# Fitting an antibody to a DUF2188 surface

The site considered here asks an antibody to handle several kinds of chemistry at once. Its strands present aromatic and aliphatic side chains, a helical stretch mixes small residues with polar groups that need hydrogen-bond partners, and an N-terminal loop sets a leucine among lysines. A binder has to cover the nonpolar surface without stranding the polar and charged groups beside it.

The target is a DUF2188 domain-containing protein from Sphingomonadales, possibly represented by just one domain: MTKTLPPKLPHARYIVLHHDGAWKINLNNSYYGPFATQAAAVESATATARQASEGGYPASVLLMKGTEFETLWTSEAA

The starting binder is an antibody Fv: VH: QVQLVQSGAEVKKPGASVKVSCKASGYTFIMYAIHWVRQAPGQGLEWMGYIETHNGEPKYNEKFKGKATMTSDTSASTAYMELSSLRSDDTAVYYCARELHEGYFMDYWGQGTTVTVSS VL: DIVMTQSPSTLSASVGDRVTITCKASQSVSRYLAWYQQKPGKAPKLLISDASRLRSGVPSRFSGSGSGTEFTLTISSLQPDDFATYFCQQSINQQMTFGQGTKLEIK

The two are predicted to dock like this:
């Protein structure tokens, strides 16, 4: 019996948030971190998203502010 | 510059163990899984497994369960693979490689570590 | 396991030729297929992901096509730097597999 890997989304959304006492990046239900500061998490998410975009994969970076999201960077024109 | 630098060549006797290191630089280590792939002399590529660097959880090809142990040290941006109970047919070049987020493909590879098992 | 079969195993060609390498999967892998280039003594280099997505820095003479069970890598005008071994790799499931390789040699 062969297990299928989870589907990858056609657009990578890197969500920067404060989670369990630390700054983290959420992508596809996975939490990456910890990062010492919001700025460090944003820098890492943005560098990662740019690499995805260079590989032809649409990407964006969002900051979670309470229940809302602010777009910090996107590979697509607004 | 994304770079994966692996530890040097090893010559081992049957029954020994070896631990290969893979030091990452030029990117955020915990954002990407690290895969291990082997290539026996004159042969093709064989996927061995990967480790999720952010949480230390490995996934193994069934063929290598019990043979390979994959770990990582996030403070050193380094992934490791240990091979136990070495046999002559474990002689191969062992590569580490970084996983893409848009698919389970490997965009950057280490230079390879030759492990030779001889009696 | 999903068996990936490449053809031909060896291909002799001249600079300027158009070459095509085929990869066939034993069952559908959808679009989850990559192509790698490997030169002797070097690690593989990712050329194409998701069957047809050309990686940044890879010359535009390389192209990939296909879905499901049949895939091709095409080099439109062969250059001296392109003589190497090429591998396909599927990743639809957790038992990722590579094709056996196609060695592209200078004629």

All structures and outcomes below are computed by a structure prediction model, not measured, and real binding may differ. HC and LC denote the binder's heavy and light chains, each numbered sequentially rather than by an antibody convention. The parent sequence is the best design so far, from which each mutant is made and against which it is judged.

## 1. HC His54→Leu

Compared with the parent sequence, the binder carrying HC His54→Leu shows a large loss of predicted affinity. The histidine, in CDR-H2, rests against target Tyr32, whereas the mutant has no reliably modelled binding pose. Leucine's shape may suit this spot poorly, but without a pose the cause is uncertain.

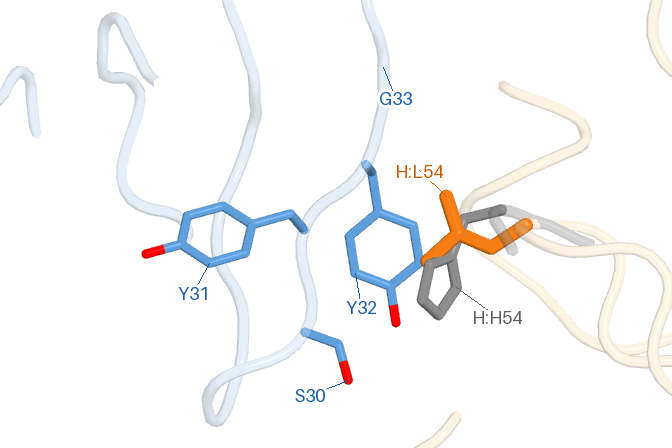
HC His54→Leu beside target Tyr31, Tyr32 and Gly33, with the old side chain gray, the new one orange and target residues blue. These views use one predicted model apiece and draw its polar contacts as dashes; a bond that most other predictions lack is treated as absent in the text.

## 2. HC Met31→Trp

HC Met31→Trp is predicted to be strongly unfavorable for binding. This CDR-H1 methionine nestles against target Tyr14, Ile25 and Tyr32, a hydrophobic cluster on the strands. With tryptophan, the model cannot place the antibody with confidence. A rigid double ring is plausibly too bulky for a space that a flexible chain fills.

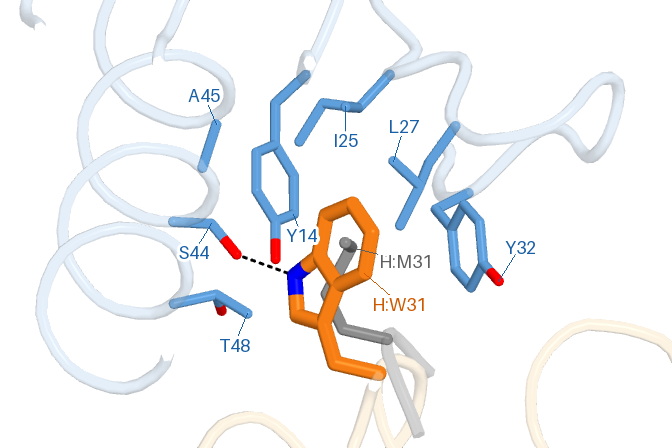
HC Met31→Trp among target Tyr14, Ile25, Tyr32 and Thr48.

## 3. HC His54→Ile and LC Gln94→Arg

According to the structural model, HC His54→Ile with LC Gln94→Arg decreases binding. In the parent sequence the histidine meets target Tyr32 and the CDR-L3 glutamine grazes target Lys3; the mutant finds no dependable pose. Arginine near lysine could be repulsive, but either replacement may be responsible.

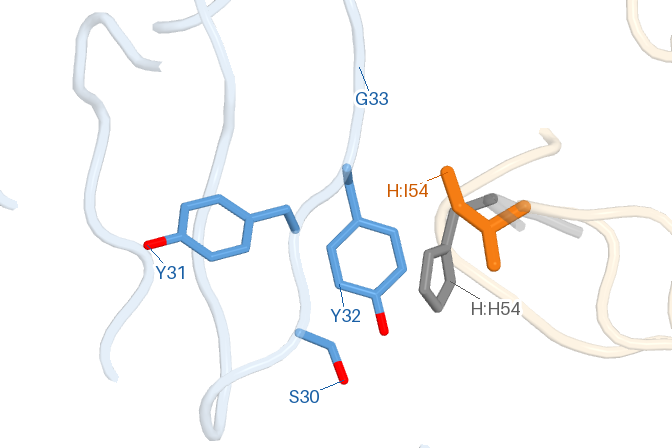
HC His54→Ile beside target Tyr31, Tyr32 and Gly33.

## 4. HC Tyr104→Pro

The HC Tyr104→Pro mutant is expected to bind about as well as the parent sequence, which is kept. Proline preserves this CDR-H3 position's contact with target Leu5, suggesting that a smaller nonpolar surface suffices. HC Glu102 also gains contact with target Ala52, and LC Asp50 with target Tyr57, without a net benefit.

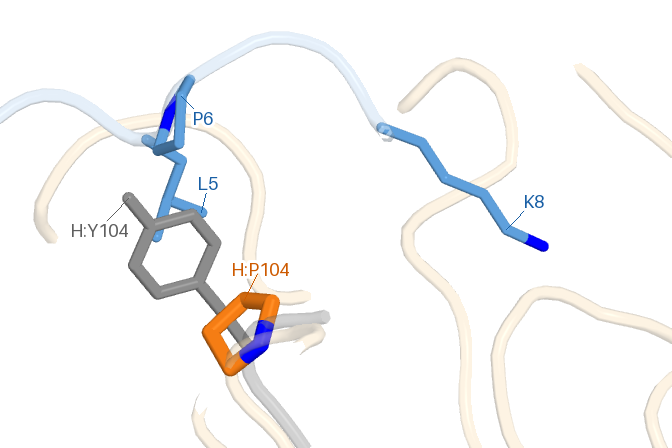
HC Tyr104→Pro near target Leu5, Pro6 and Lys8.

## 5. HC Tyr104→Asn and LC Arg53→Lys

The binder carrying HC Tyr104→Asn and LC Arg53→Lys loses predicted affinity relative to the parent sequence. The tyrosine lies against target Leu5, and the CDR-L2 arginine hydrogen-bonds to the backbone of target Gly56. No trustworthy pose emerges for the mutant. Asparagine is a polar partner for leucine, and lysine lacks arginine's reach, so either or both could explain the loss.

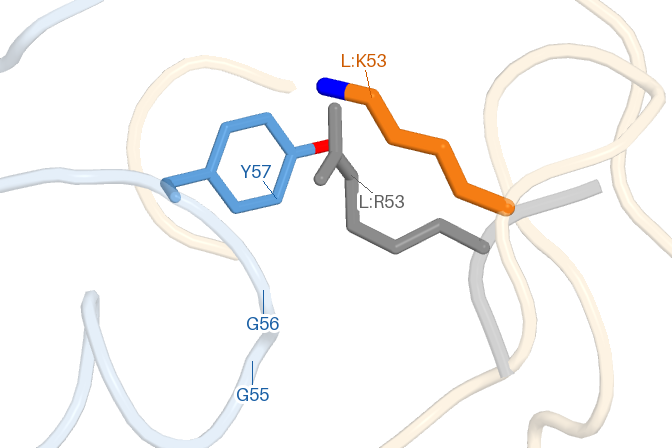
LC Arg53→Lys near target Gly55, Gly56 and Tyr57.

## 6. HC Tyr104→Ile and LC Asn93→Tyr

Together, HC Tyr104→Ile and LC Asn93→Tyr are computed to be roughly neutral for binding, and neither is retained. Isoleucine keeps the contact with target Leu5, again suggesting tolerance for nonpolar side chains. LC position 93 trades glancing contacts with target Thr2 and Leu5 for one with target Lys3. New packing of HC Met31 on target Thr48 and HC Leu100 on target Tyr57 brings no evident advantage.

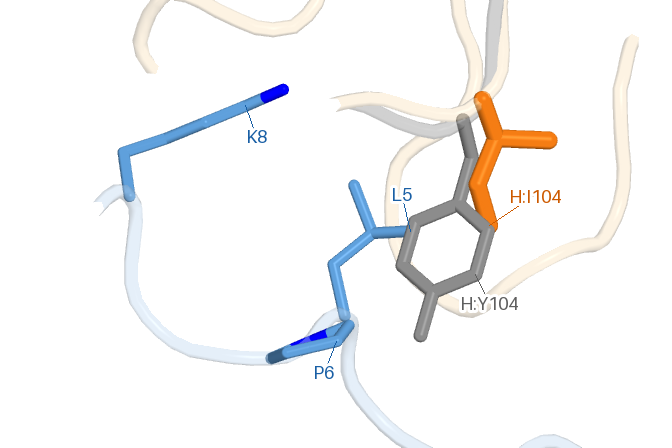
HC Tyr104→Ile near target Leu5, Pro6 and Lys8.

## 7. HC Met31→Ser

In the model, HC Met31→Ser sharply decreases binding. Methionine spans target Tyr14, Ile25 and Tyr32, while the serine mutant cannot be reliably positioned. Serine is probably too short and polar to cover that cluster. Since tryptophan also fares badly, the position seems to need both nonpolar character and a suitable size.

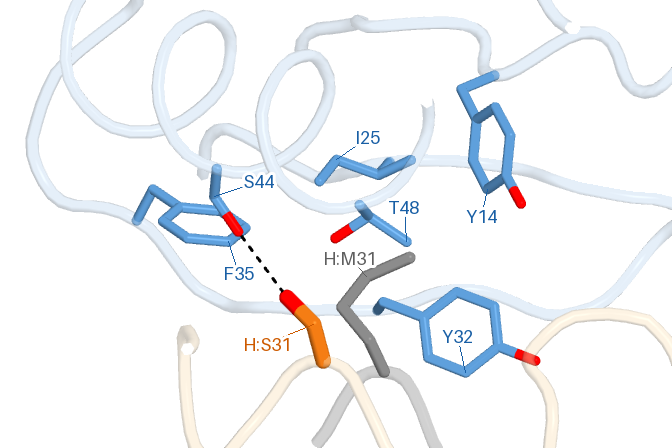
HC Met31→Ser among target Tyr14, Ile25, Tyr32 and Phe35.

## 8. HC His54→Val

The HC His54→Val mutant is predicted to be about as good a binder as the parent sequence, which stays in place. Valine still meets target Tyr32, although the pose shifts and HC Tyr104 loses its packing against target Leu5. Histidine's ring is therefore dispensable, and the contrast with leucine suggests that shape matters more than hydrophobicity alone.

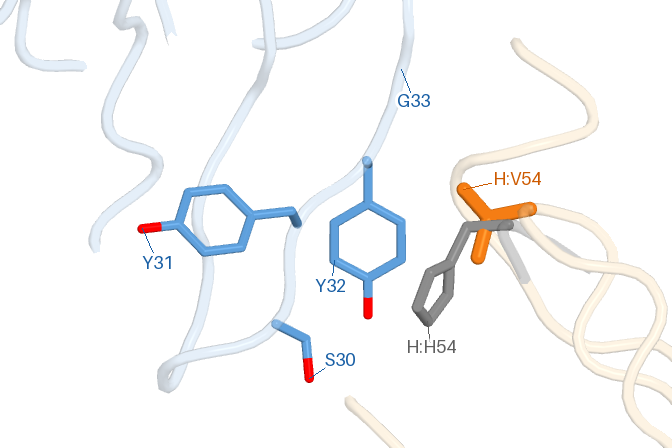
HC His54→Val beside target Tyr31, Tyr32 and Gly33.

## 9. LC Ile92→Tyr and LC Met96→Tyr

With LC Ile92→Tyr and LC Met96→Tyr, the binder gains predicted affinity and becomes the parent sequence. Both positions are in CDR-L3. LC Tyr92 brushes target Lys3 and Leu5, where isoleucine brushes only the leucine, and LC position 96 has no persistent target contact before or after.

Elsewhere, HC Met31 gains target Thr48 and HC Leu100 gains target Ala52, while HC His101 stops packing against target Tyr14. The tyrosines may adjust how the antibody sits, but their own contacts do not explain the gain, and neither can be credited alone.

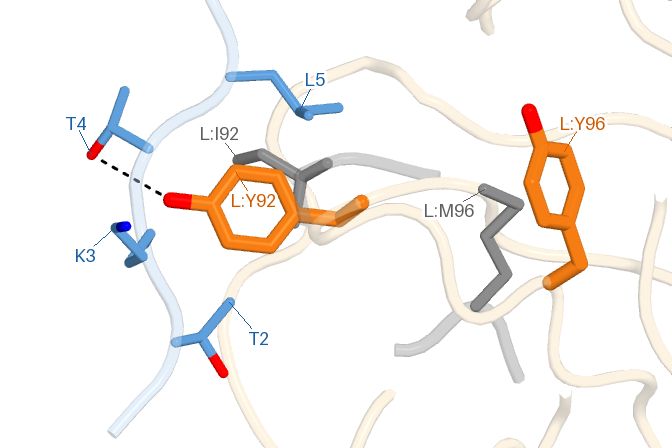
LC Ile92→Tyr and LC Met96→Tyr with target Thr2, Lys3, Thr4 and Leu5.

## 10. LC Gln95→Leu

LC Gln95→Leu is predicted to be essentially neutral for binding and is not carried forward. Neither side chain at this CDR-L3 position steadily touches the target, which may be why polarity matters little. An added contact between HC Leu100 and target Tyr57 makes no clear difference.

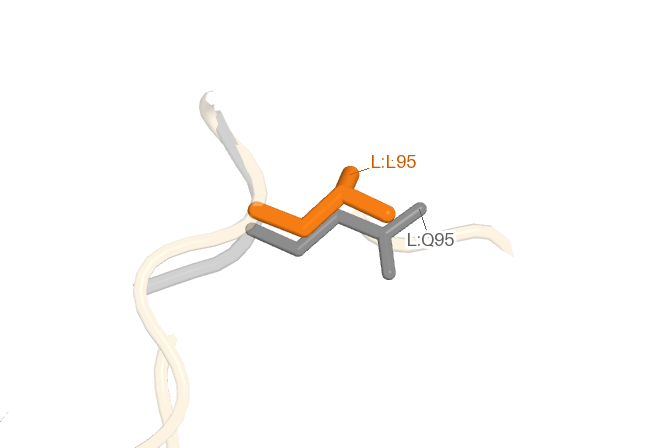
LC Gln95→Leu, with no target residue close enough to be drawn.

## 11. HC His101→Pro

According to the model, HC His101→Pro decreases binding. The CDR-H3 histidine lies against target Leu27 and Tyr32 on the strands. Proline instead meets target Ala52 on the helix, and HC Leu100 loses its own contact with that alanine. Giving up the strand contacts is a likely cost, and proline's constrained backbone may add to it.

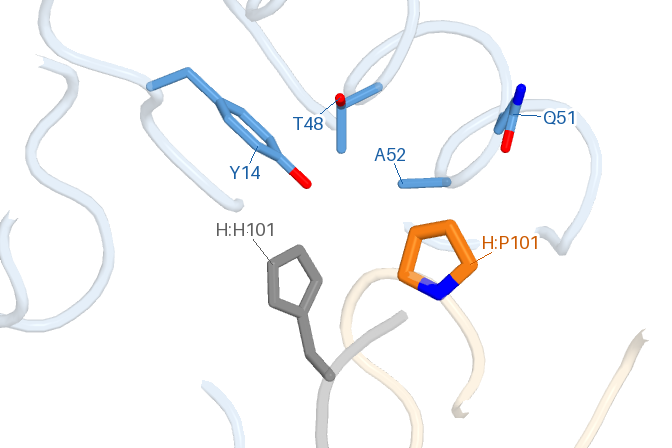
HC His101→Pro with target Tyr14, Thr48, Gln51 and Ala52, the old binder overlaid on the new pose.

## 12. LC Gln94→Asp

Versus the parent sequence, the LC Gln94→Asp mutant is expected to be the stronger binder, and it takes over as parent. The glutamine at this stage rests on target Leu5, whereas aspartate lies against target Lys3. A negative side chain beside a positive one suggests electrostatic attraction, although the contact does not establish a salt bridge.

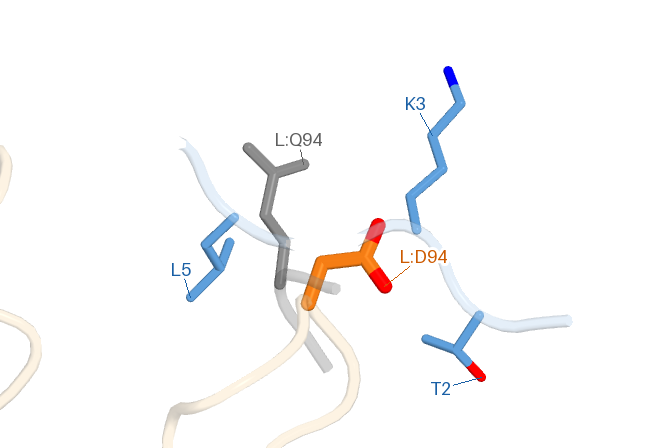
LC Gln94→Asp near target Thr2, Lys3 and Leu5.

## 13. HC Ile30→Tyr

The binder carrying HC Ile30→Tyr shows much lower predicted affinity than the parent sequence. In CDR-H1, tyrosine keeps isoleucine's contacts with target Tyr32 and Gly33 and adds target Phe35. LC Tyr92 also gains packing against target Thr4 and a backbone hydrogen bond with target Leu5. These contacts do not explain the loss: touching more of the target need not mean fitting it better.

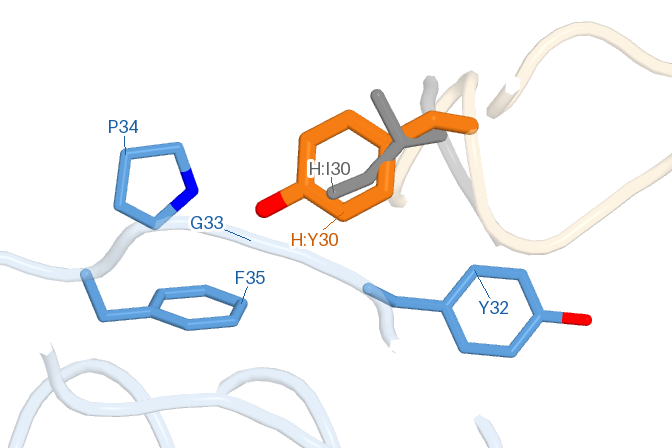
HC Ile30→Tyr beside target Tyr32, Gly33, Pro34 and Phe35.

## 14. LC Ser56→His

LC Ser56→His is modelled as about neutral for binding, so the serine stays. Both side chains only skim target Glu54, as befits a CDR-L2 position at the rim. The backbone of HC Glu102 gains a hydrogen bond to target Tyr57 while LC Arg55 loses one to the backbone of target Gly55, changes that may offset each other.

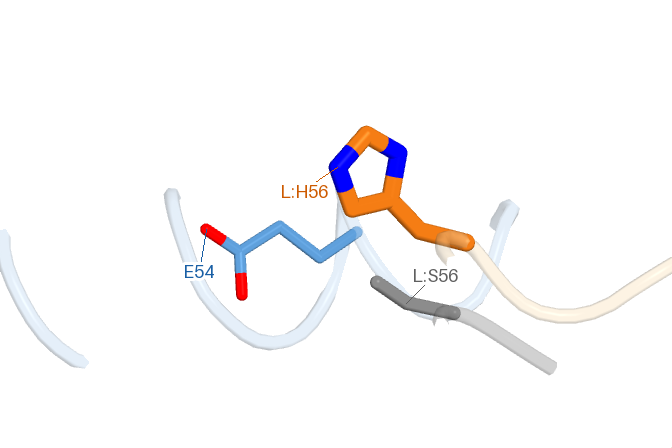
LC Ser56→His near target Glu54.

## 15. LC Ser91→Tyr

In the structural model, LC Ser91→Tyr greatly increases binding, and the mutant becomes the parent sequence. The CDR-L3 serine grazes target Leu5; tyrosine lightly touches both target Leu5 and Lys8.

Firmer contacts appear in CDR-H3, where HC Leu100, His101 and Glu102 now meet target Gln51, Thr48 and Leu27, respectively. Hydrogen bonds from HC Glu102 to target Asn28 and from LC Arg55 to the target Gly55 backbone disappear, as does packing of LC Asn93 against target Thr2. The ring plausibly acts indirectly, settling CDR-H3 against the target.

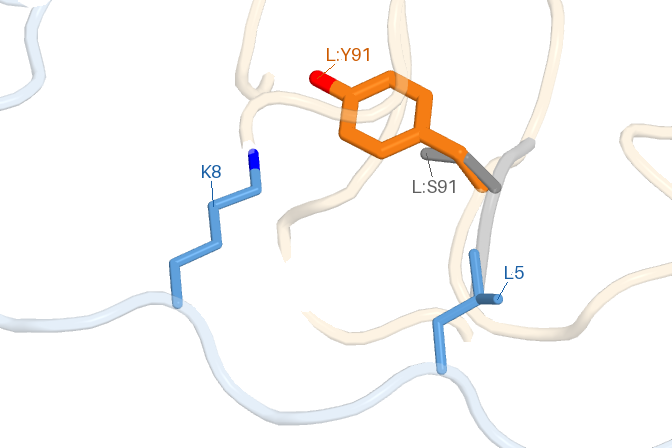
LC Ser91→Tyr near target Leu5 and Lys8.

## 16. HC Arg98→His

Against the parent sequence, the HC Arg98→His mutant is predicted to be a far weaker binder. The CDR-H3 arginine hydrogen-bonds to target Gln51 on the helix, which histidine scarcely reaches. The shorter side chain probably cannot bring a donor close enough to that amide.

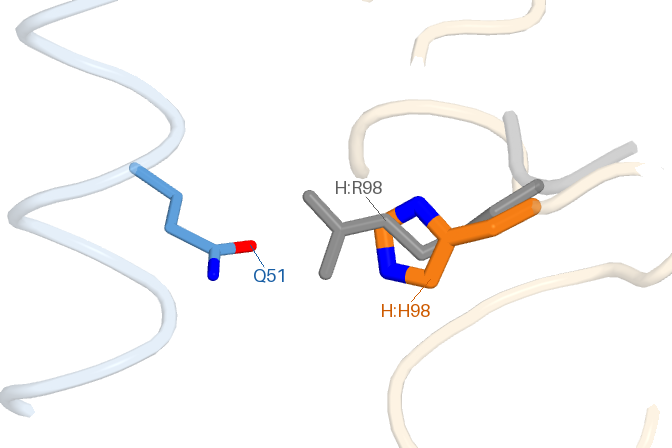
HC Arg98→His near target Gln51.

## What the target wants

The best design overall is mutant 15, which carries LC Ser91→Tyr, Ile92→Tyr, Gln94→Asp and Met96→Tyr. It is predicted to bind far better than the start, with a confidently modelled interface.

Its sequence is: VH: QVQLVQSGAEVKKPGASVKVSCKASGYTFIMYAIHWVRQAPGQGLEWMGYIETHNGEPKYNEKFKGKATMTSDTSASTAYMELSSLRSDDTAVYYCARELHEGYFMDYWGQGTTVTVSS VL: DIVMTQSPSTLSASVGDRVTITCKASQSVSRYLAWYQQKPGKAPKLLISDASRLRSGVPSRFSGSGSGTEFTLTISSLQPDDFATYFCQQYYNDQYTFGQGTKLEIK

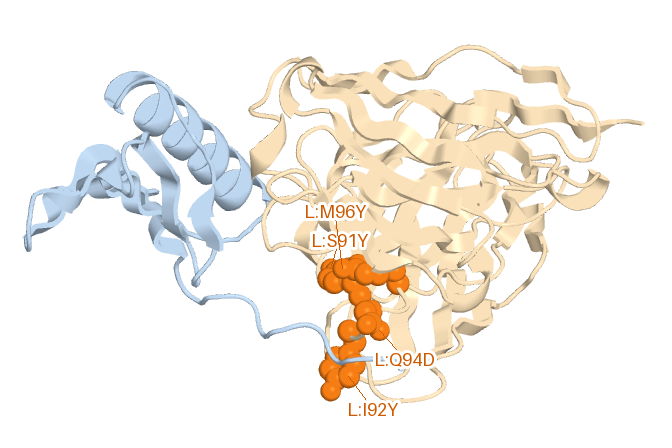
The final complex, with the target pale blue, the binder pale orange and side chains that differ from the start as orange spheres.

On the strands and helix, the predictions favor closely fitted heavy-chain residues. Flexible, nonpolar HC Met31 covers target Tyr14, Ile25, Tyr32 and Thr48, and compact HC Ile30 sits against target Gly33 and Phe35. HC His101 offers a polar ring that both packs against and hydrogen-bonds to target Tyr14 and Tyr32. HC Arg98 supplies a long donor for target Gln51, which also bonds to HC Tyr32.

Along the target's N-terminal loop, the predictions favor an aromatic CDR-L3 with an acidic residue: LC Tyr91, the jointly tested LC Tyr92 and Tyr96, and LC Asp94 beside target Lys3. In the final model, LC Tyr92 and Asp94 form backbone-to-backbone hydrogen bonds with target Leu5 and Lys3, respectively.

There is some latitude at HC position 104, where nonpolar replacements are tolerated in the starting design, and at LC positions 56 and 95. HC position 54 accepts histidine or valine but fares badly with leucine. The predictions also argue against a very bulky or a small polar residue at HC position 31, tyrosine at HC position 30, proline at HC position 101 and a short side chain such as histidine at HC position 98.